# A minibinder against a SirA family protein

The site on this SirA family protein from Pseudomonadota poses a problem of mixed chemistry. Two helices and a proline-containing loop present hydrophobic side chains interspersed with polar and charged ones, so a binder has to cover the former without stranding the latter.

Target sequence: MAEYTLDARRLLCPLPVIRVQTRVAELMPGDTLRVHCTDPGALLDIPAWCRVHGHRVLESHQDAGEVSLVILIQTNEATTR

Starting binder, 92 residues: GKNLKKLSKDELIEEMAKIMSEIQRKLEKEYGYNEEVRDLMILFLVSAHSYLFYKKNKEKVKERAKKYLNLIEKYGFKEEAKELYELFKQLI

All structures here are generated by a model, and every effect on binding is computed from them rather than measured. Each round mutates the best design so far and is compared with it.

## Helix 2 and the loop before it

In round 1, the predicted effect of p.Val46Ser on binding is detrimental. The binder's Val46, in helix 2, packs against the target's Gln21. Serine instead hydrogen-bonds to that glutamine and to the target's His53, but these bonds apparently do not make up for the valine's nonpolar surface.

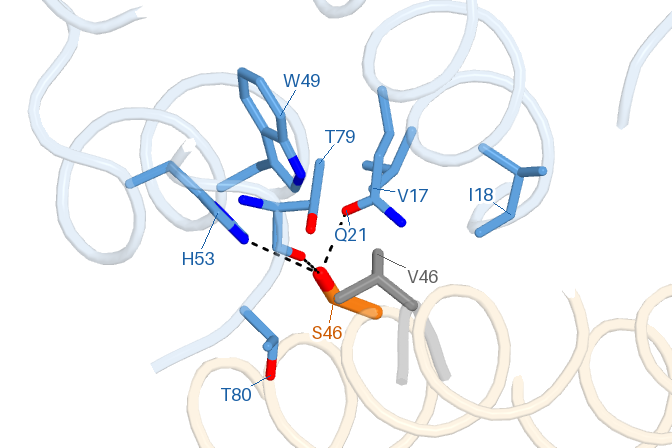
The p.Val46Ser site near target Gln21, Trp49 and His53, with the old side chain gray, the new one orange and target residues blue. Throughout, dashed lines are the polar contacts of just the one model drawn; only those that persist from model to model count as bonds in the text.

Introduced in round 2, p.Tyr33Glu/p.Asp39Glu is predicted to impair binding. The binder's loop residue Tyr33 rests on the target's Leu44, which glutamate hardly reaches. In helix 2, Asp39 has a salt bridge to the target's Arg51 and packs on its Val52, whereas Glu39 finds no stable partner. Either loss could be responsible.

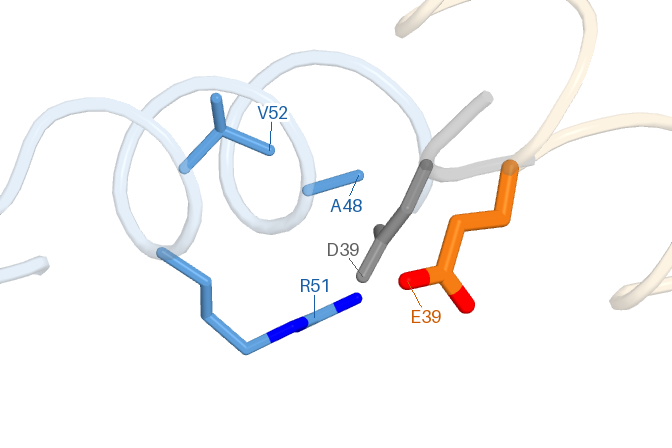
The p.Asp39Glu site with target Ala48, Arg51 and Val52.

Round 3 brings p.Val46Leu, which greatly weakens predicted affinity. Leucine reaches the target's Val17 and Ile18 as well as its Gln21, so the contacts alone do not explain the loss. Taken with serine, it suggests that this position prefers valine's compact, branched shape.

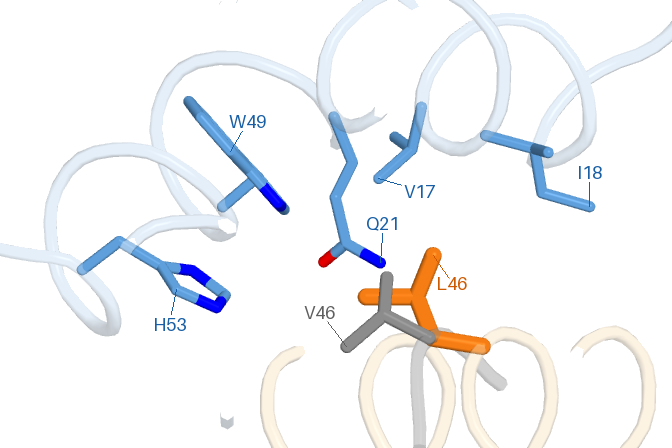
The p.Val46Leu site with target Val17, Ile18, Gln21, Trp49 and His53.

The change in round 4 is p.Arg38Ile/p.Leu43Phe, and the modelled hold on the target is much looser. The binder's Arg38 lies across the target's Leu44 and Ala48 and forms a salt bridge with its Asp45. Isoleucine has no charge to offer and only grazes this patch. Further along helix 2, Phe43 meets the target's Val52 as leucine does. The lost salt bridge is a suspect, though this pair cannot isolate it.

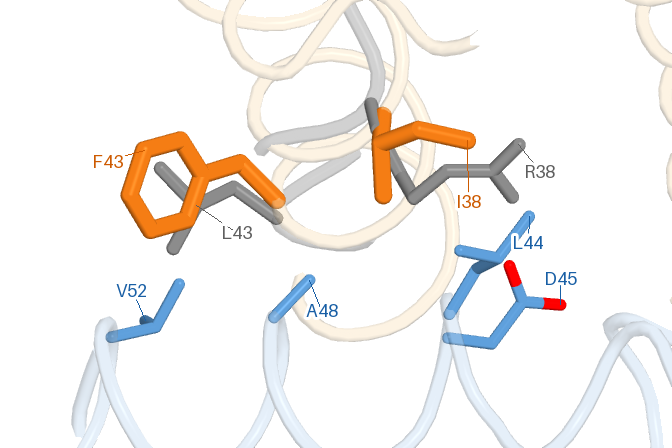
The p.Arg38Ile/p.Leu43Phe sites with target Leu44, Asp45, Ala48 and Val52.

## Helix 1 and the margins of the interface

With p.Ser21Val/p.Asp39Arg in round 5, predicted binding drops sharply. The model cannot place this variant reliably, so its contacts are unknown. In the starting design, Ser21 of helix 1 hydrogen-bonds to the backbone of the target's Cys13, which a valine side chain cannot do. Arginine at binder position 39 would also face a like charge in the target's Arg51. Both are plausible costs.

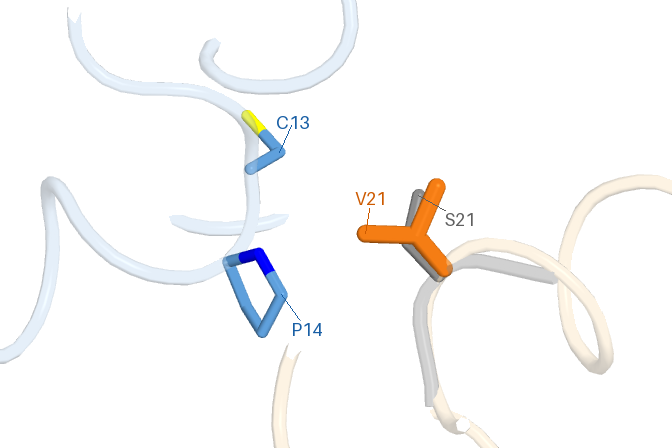
The p.Ser21Val variant laid onto the earlier design's pose, beside target Cys13 and Pro14.

The computed effect of p.Glu35Leu in round 6 is strongly detrimental. The binder's Glu35, early in helix 2, packs against the target's Arg51 and pairs with its charge. Leucine cannot form that salt bridge, but the modelled complex is too uncertain to establish this as the cause.

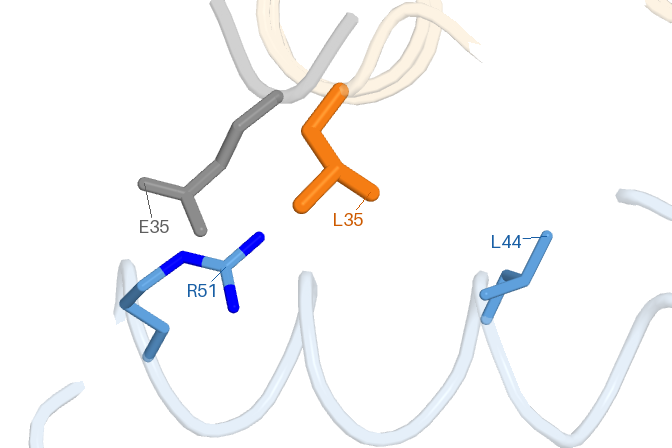
The p.Glu35Leu variant laid onto the earlier design's pose, with target Leu44 and Arg51.

When introduced in round 7, p.Ser21Phe/p.Asn57Tyr severely impairs predicted binding, again without a trustworthy pose. Phenylalanine has no polar group for the backbone of the target's Cys13. The binder's loop residue Asn57 only brushes the target's Arg81 to begin with, and the share of its replacement in the result is unknown.

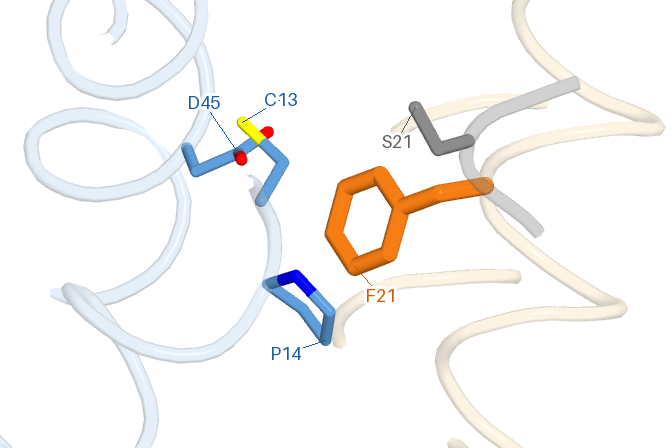
The p.Ser21Phe site with target Cys13, Pro14 and Asp45.

Round 8, p.Ile13Tyr, weakens expected affinity by a wide margin. The binder's Ile13, in helix 1, makes only glancing contact with the target's Leu15 and Ile18. A large ring might crowd them or disturb the binder's own packing, but no dependable arrangement emerges to show either.

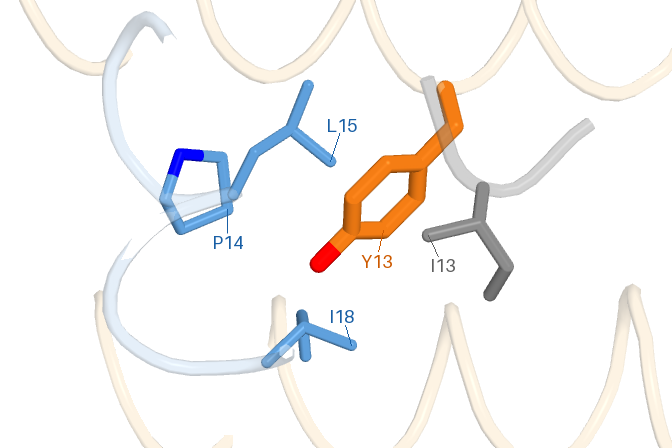
The p.Ile13Tyr site with target Pro14, Leu15 and Ile18.

Round 9 introduces p.Glu14Lys/p.Lys56Arg, and the predicted hold is looser. Position 14 in helix 1 skims the target's Leu15 with either charge. Loop position 56 goes from having no regular partner to just reaching the target's Thr79. Such marginal contacts do not explain the result.

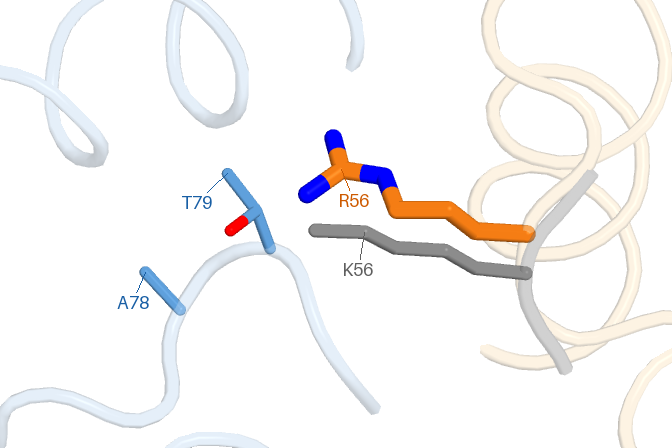
The p.Lys56Arg site with target Ala78 and Thr79.

## The binding face of helix 2

With p.Arg38Ala in round 10, computed binding falls steeply. Alanine keeps only a faint contact with the target's Ala48, giving up the packing on its Leu44 and the salt bridge to its Asp45. This single mutation supports the suspicion from round 4: arginine seems to suit the spot by combining a long aliphatic stem with a positive tip.

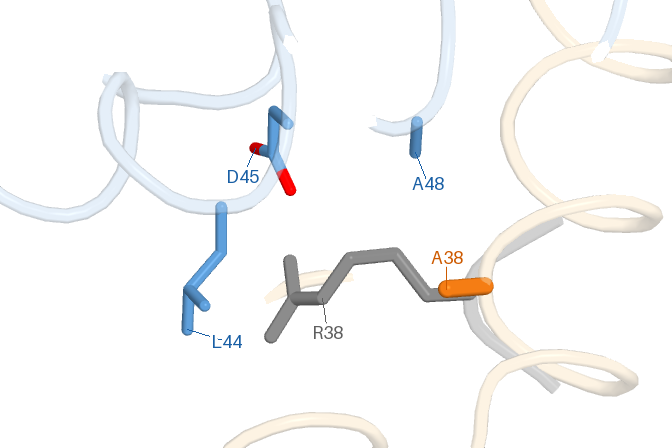
The p.Arg38Ala site with target Leu44, Asp45 and Ala48.

In round 11, the predicted effect of p.His49Leu is highly unfavorable. The binder's His49 packs on the target's Ile18. Leucine keeps that contact and adds the target's Gln21, but the whole binder shifts. New contacts form, including a salt bridge from binder Glu14 to target Arg19, while binder Tyr33 and Glu35 leave target Leu44 and Arg51. The new pose appears to be a poor exchange.

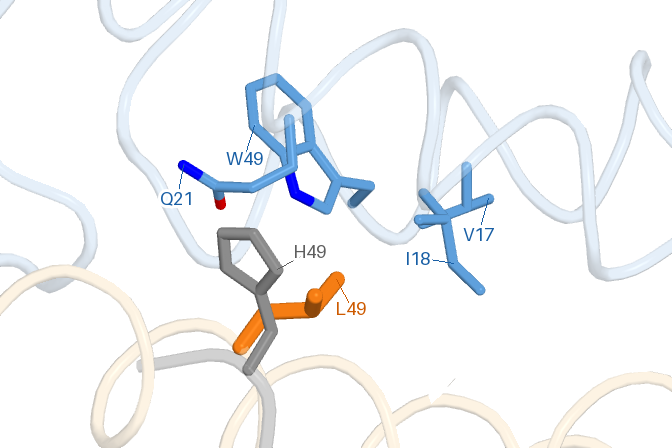
The p.His49Leu site, with the old binder laid onto the new pose, near target Val17, Ile18, Gln21 and Trp49.

Introduced in round 12, p.Ile42Tyr is predicted to impair binding badly. The binder's Ile42 sits against the target's Val17, Asp45 and Trp49. Tyrosine loses the tryptophan, extends to the target's Cys13 and Pro14, and hydrogen-bonds to its Asp45. The binder shifts again, with the same losses at its Tyr33 and Glu35, which suggests that the ring is too bulky. The starting design is still the best design so far.

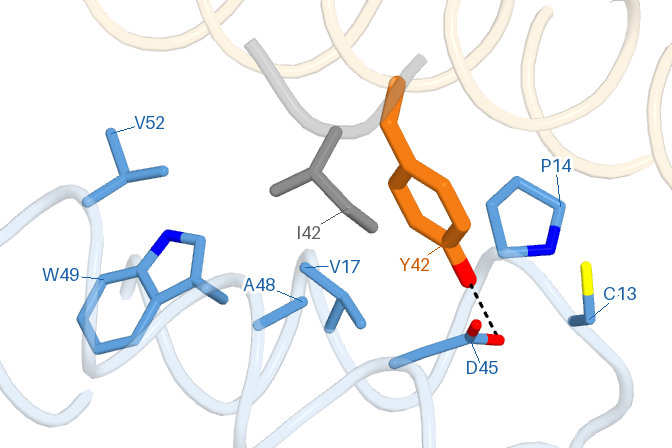
The p.Ile42Tyr site with target Cys13, Pro14, Val17, Asp45 and Trp49.

## The target's Cys13 loop and Arg51

Round 13 brings p.Ser21His/p.Asp39Glu, which improves predicted affinity. Histidine keeps serine's hydrogen bond to the backbone of the target's Cys13 and adds packing on its Leu12. Unlike valine or phenylalanine, it offers both a polar group and a packing surface. The binder's Glu39 holds the salt bridge to the target's Arg51, which it does not in round 2, though it lacks aspartate's contact with the target's Val52.

Elsewhere, binder Ile13 and Met20 settle onto target Ile18 and Pro14. Binder Arg38 leaves target Ala48, and binder Glu35 lets go of target Arg51, so that second salt bridge is apparently dispensable here. Neither mutation can be credited alone, and both are carried forward.

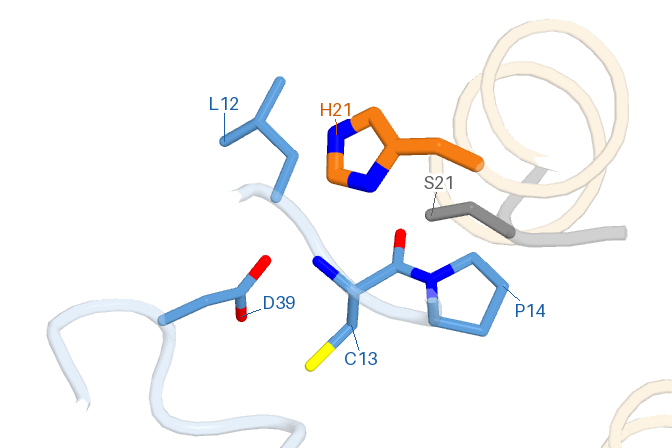
The p.Ser21His site with the target's Leu12, Cys13, Pro14 and Asp39.

## The target's helix from Val17 to Thr22

The change in round 14 is p.His49Asp, and the modelled hold is looser. In the best design so far, His49 packs on the target's Ile18 and hydrogen-bonds to its Gln21 and Thr22. Aspartate keeps the first two contacts but loses the threonine, perhaps because it is shorter.

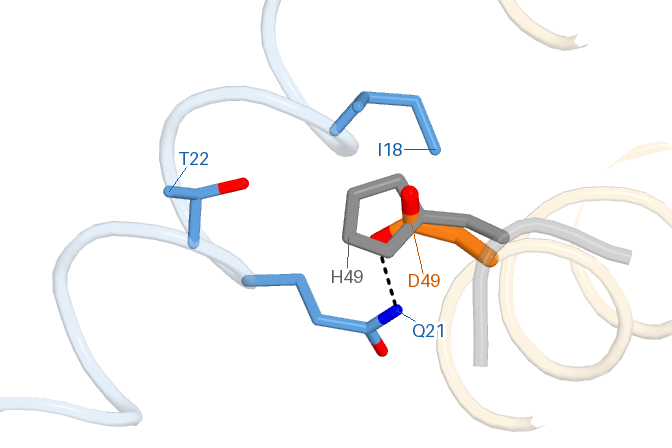
The p.His49Asp site with target Ile18, Gln21 and Thr22.

With p.His49Arg in round 15, predicted binding goes down. Arginine still packs on the target's Ile18 but makes neither hydrogen bond. Of the four residues seen here, histidine appears best at combining packing with well-placed polar atoms.

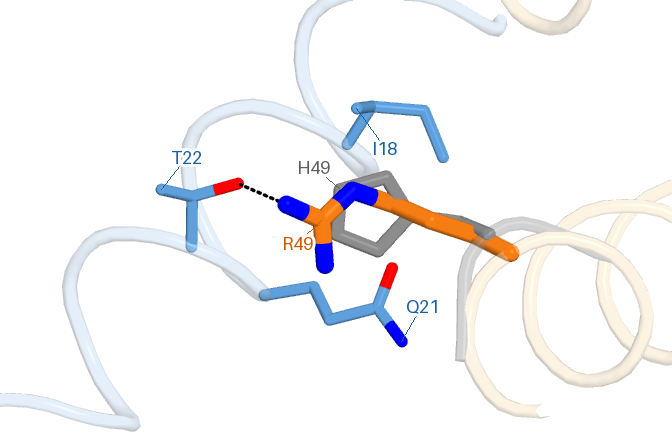
The p.His49Arg site with target Ile18, Gln21 and Thr22.

In round 16, the predicted effect of p.Ile42Val is favorable. Valine is one carbon smaller than isoleucine yet keeps the contacts with the target's Val17 and Asp45. Binder Val46 now also packs on target Val17, and binder Lys60 on target Arg81. The smaller side chain may let helix 2 seat more closely, consistent with the cost of tyrosine here. This mutation is kept.

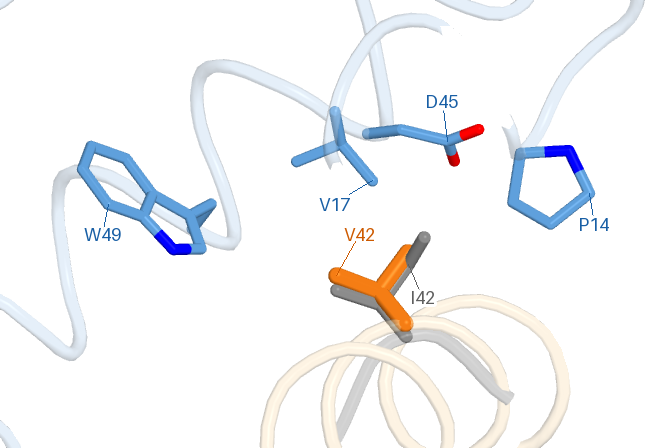
The p.Ile42Val site with target Pro14, Val17, Asp45 and Trp49.

## The interface as a whole

The best design overall carries p.Ser21His/p.Asp39Glu/p.Ile42Val. It is predicted to bind better than the starting design, and its interface is modelled with confidence.

Final binder: GKNLKKLSKDELIEEMAKIMHEIQRKLEKEYGYNEEVRELMVLFLVSAHSYLFYKKNKEKVKERAKKYLNLIEKYGFKEEAKELYELFKQLI

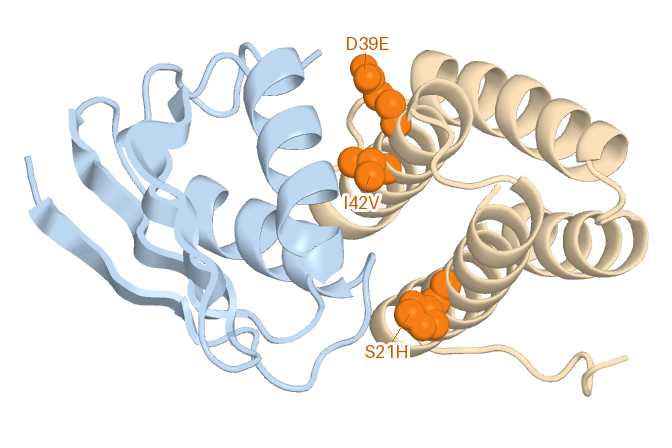
The final complex, with the target pale blue, the binder pale orange and the side chains that differ from the start as orange spheres.

The predictions favor a compact hydrophobic centre, with valines at binder positions 42 and 46 against the target's Val17. Binder Ile13, Ala17, Met20, Met41 and Leu45 cover the target's Pro14, Leu15 and Ile18, while binder Tyr33 and Leu43 meet its Leu44 and Val52, though most of these are not varied individually.

Around that centre, the favored side chains both pack and make polar contacts: histidine at binder position 21 for the target's Leu12 and Cys13 backbone, histidine at 49 for its Ile18, Gln21 and Thr22, and arginine at 38 for its Leu44 and Asp45. The best design also keeps an acid at 39, opposite the target's Arg51.

The models argue against extra bulk at binder positions 13, 42 and 46, serine at 46, and purely nonpolar replacements at 35, 38, 49 and probably 21. Additional contacts are not enough by themselves, particularly when they come with a shift of the whole binder.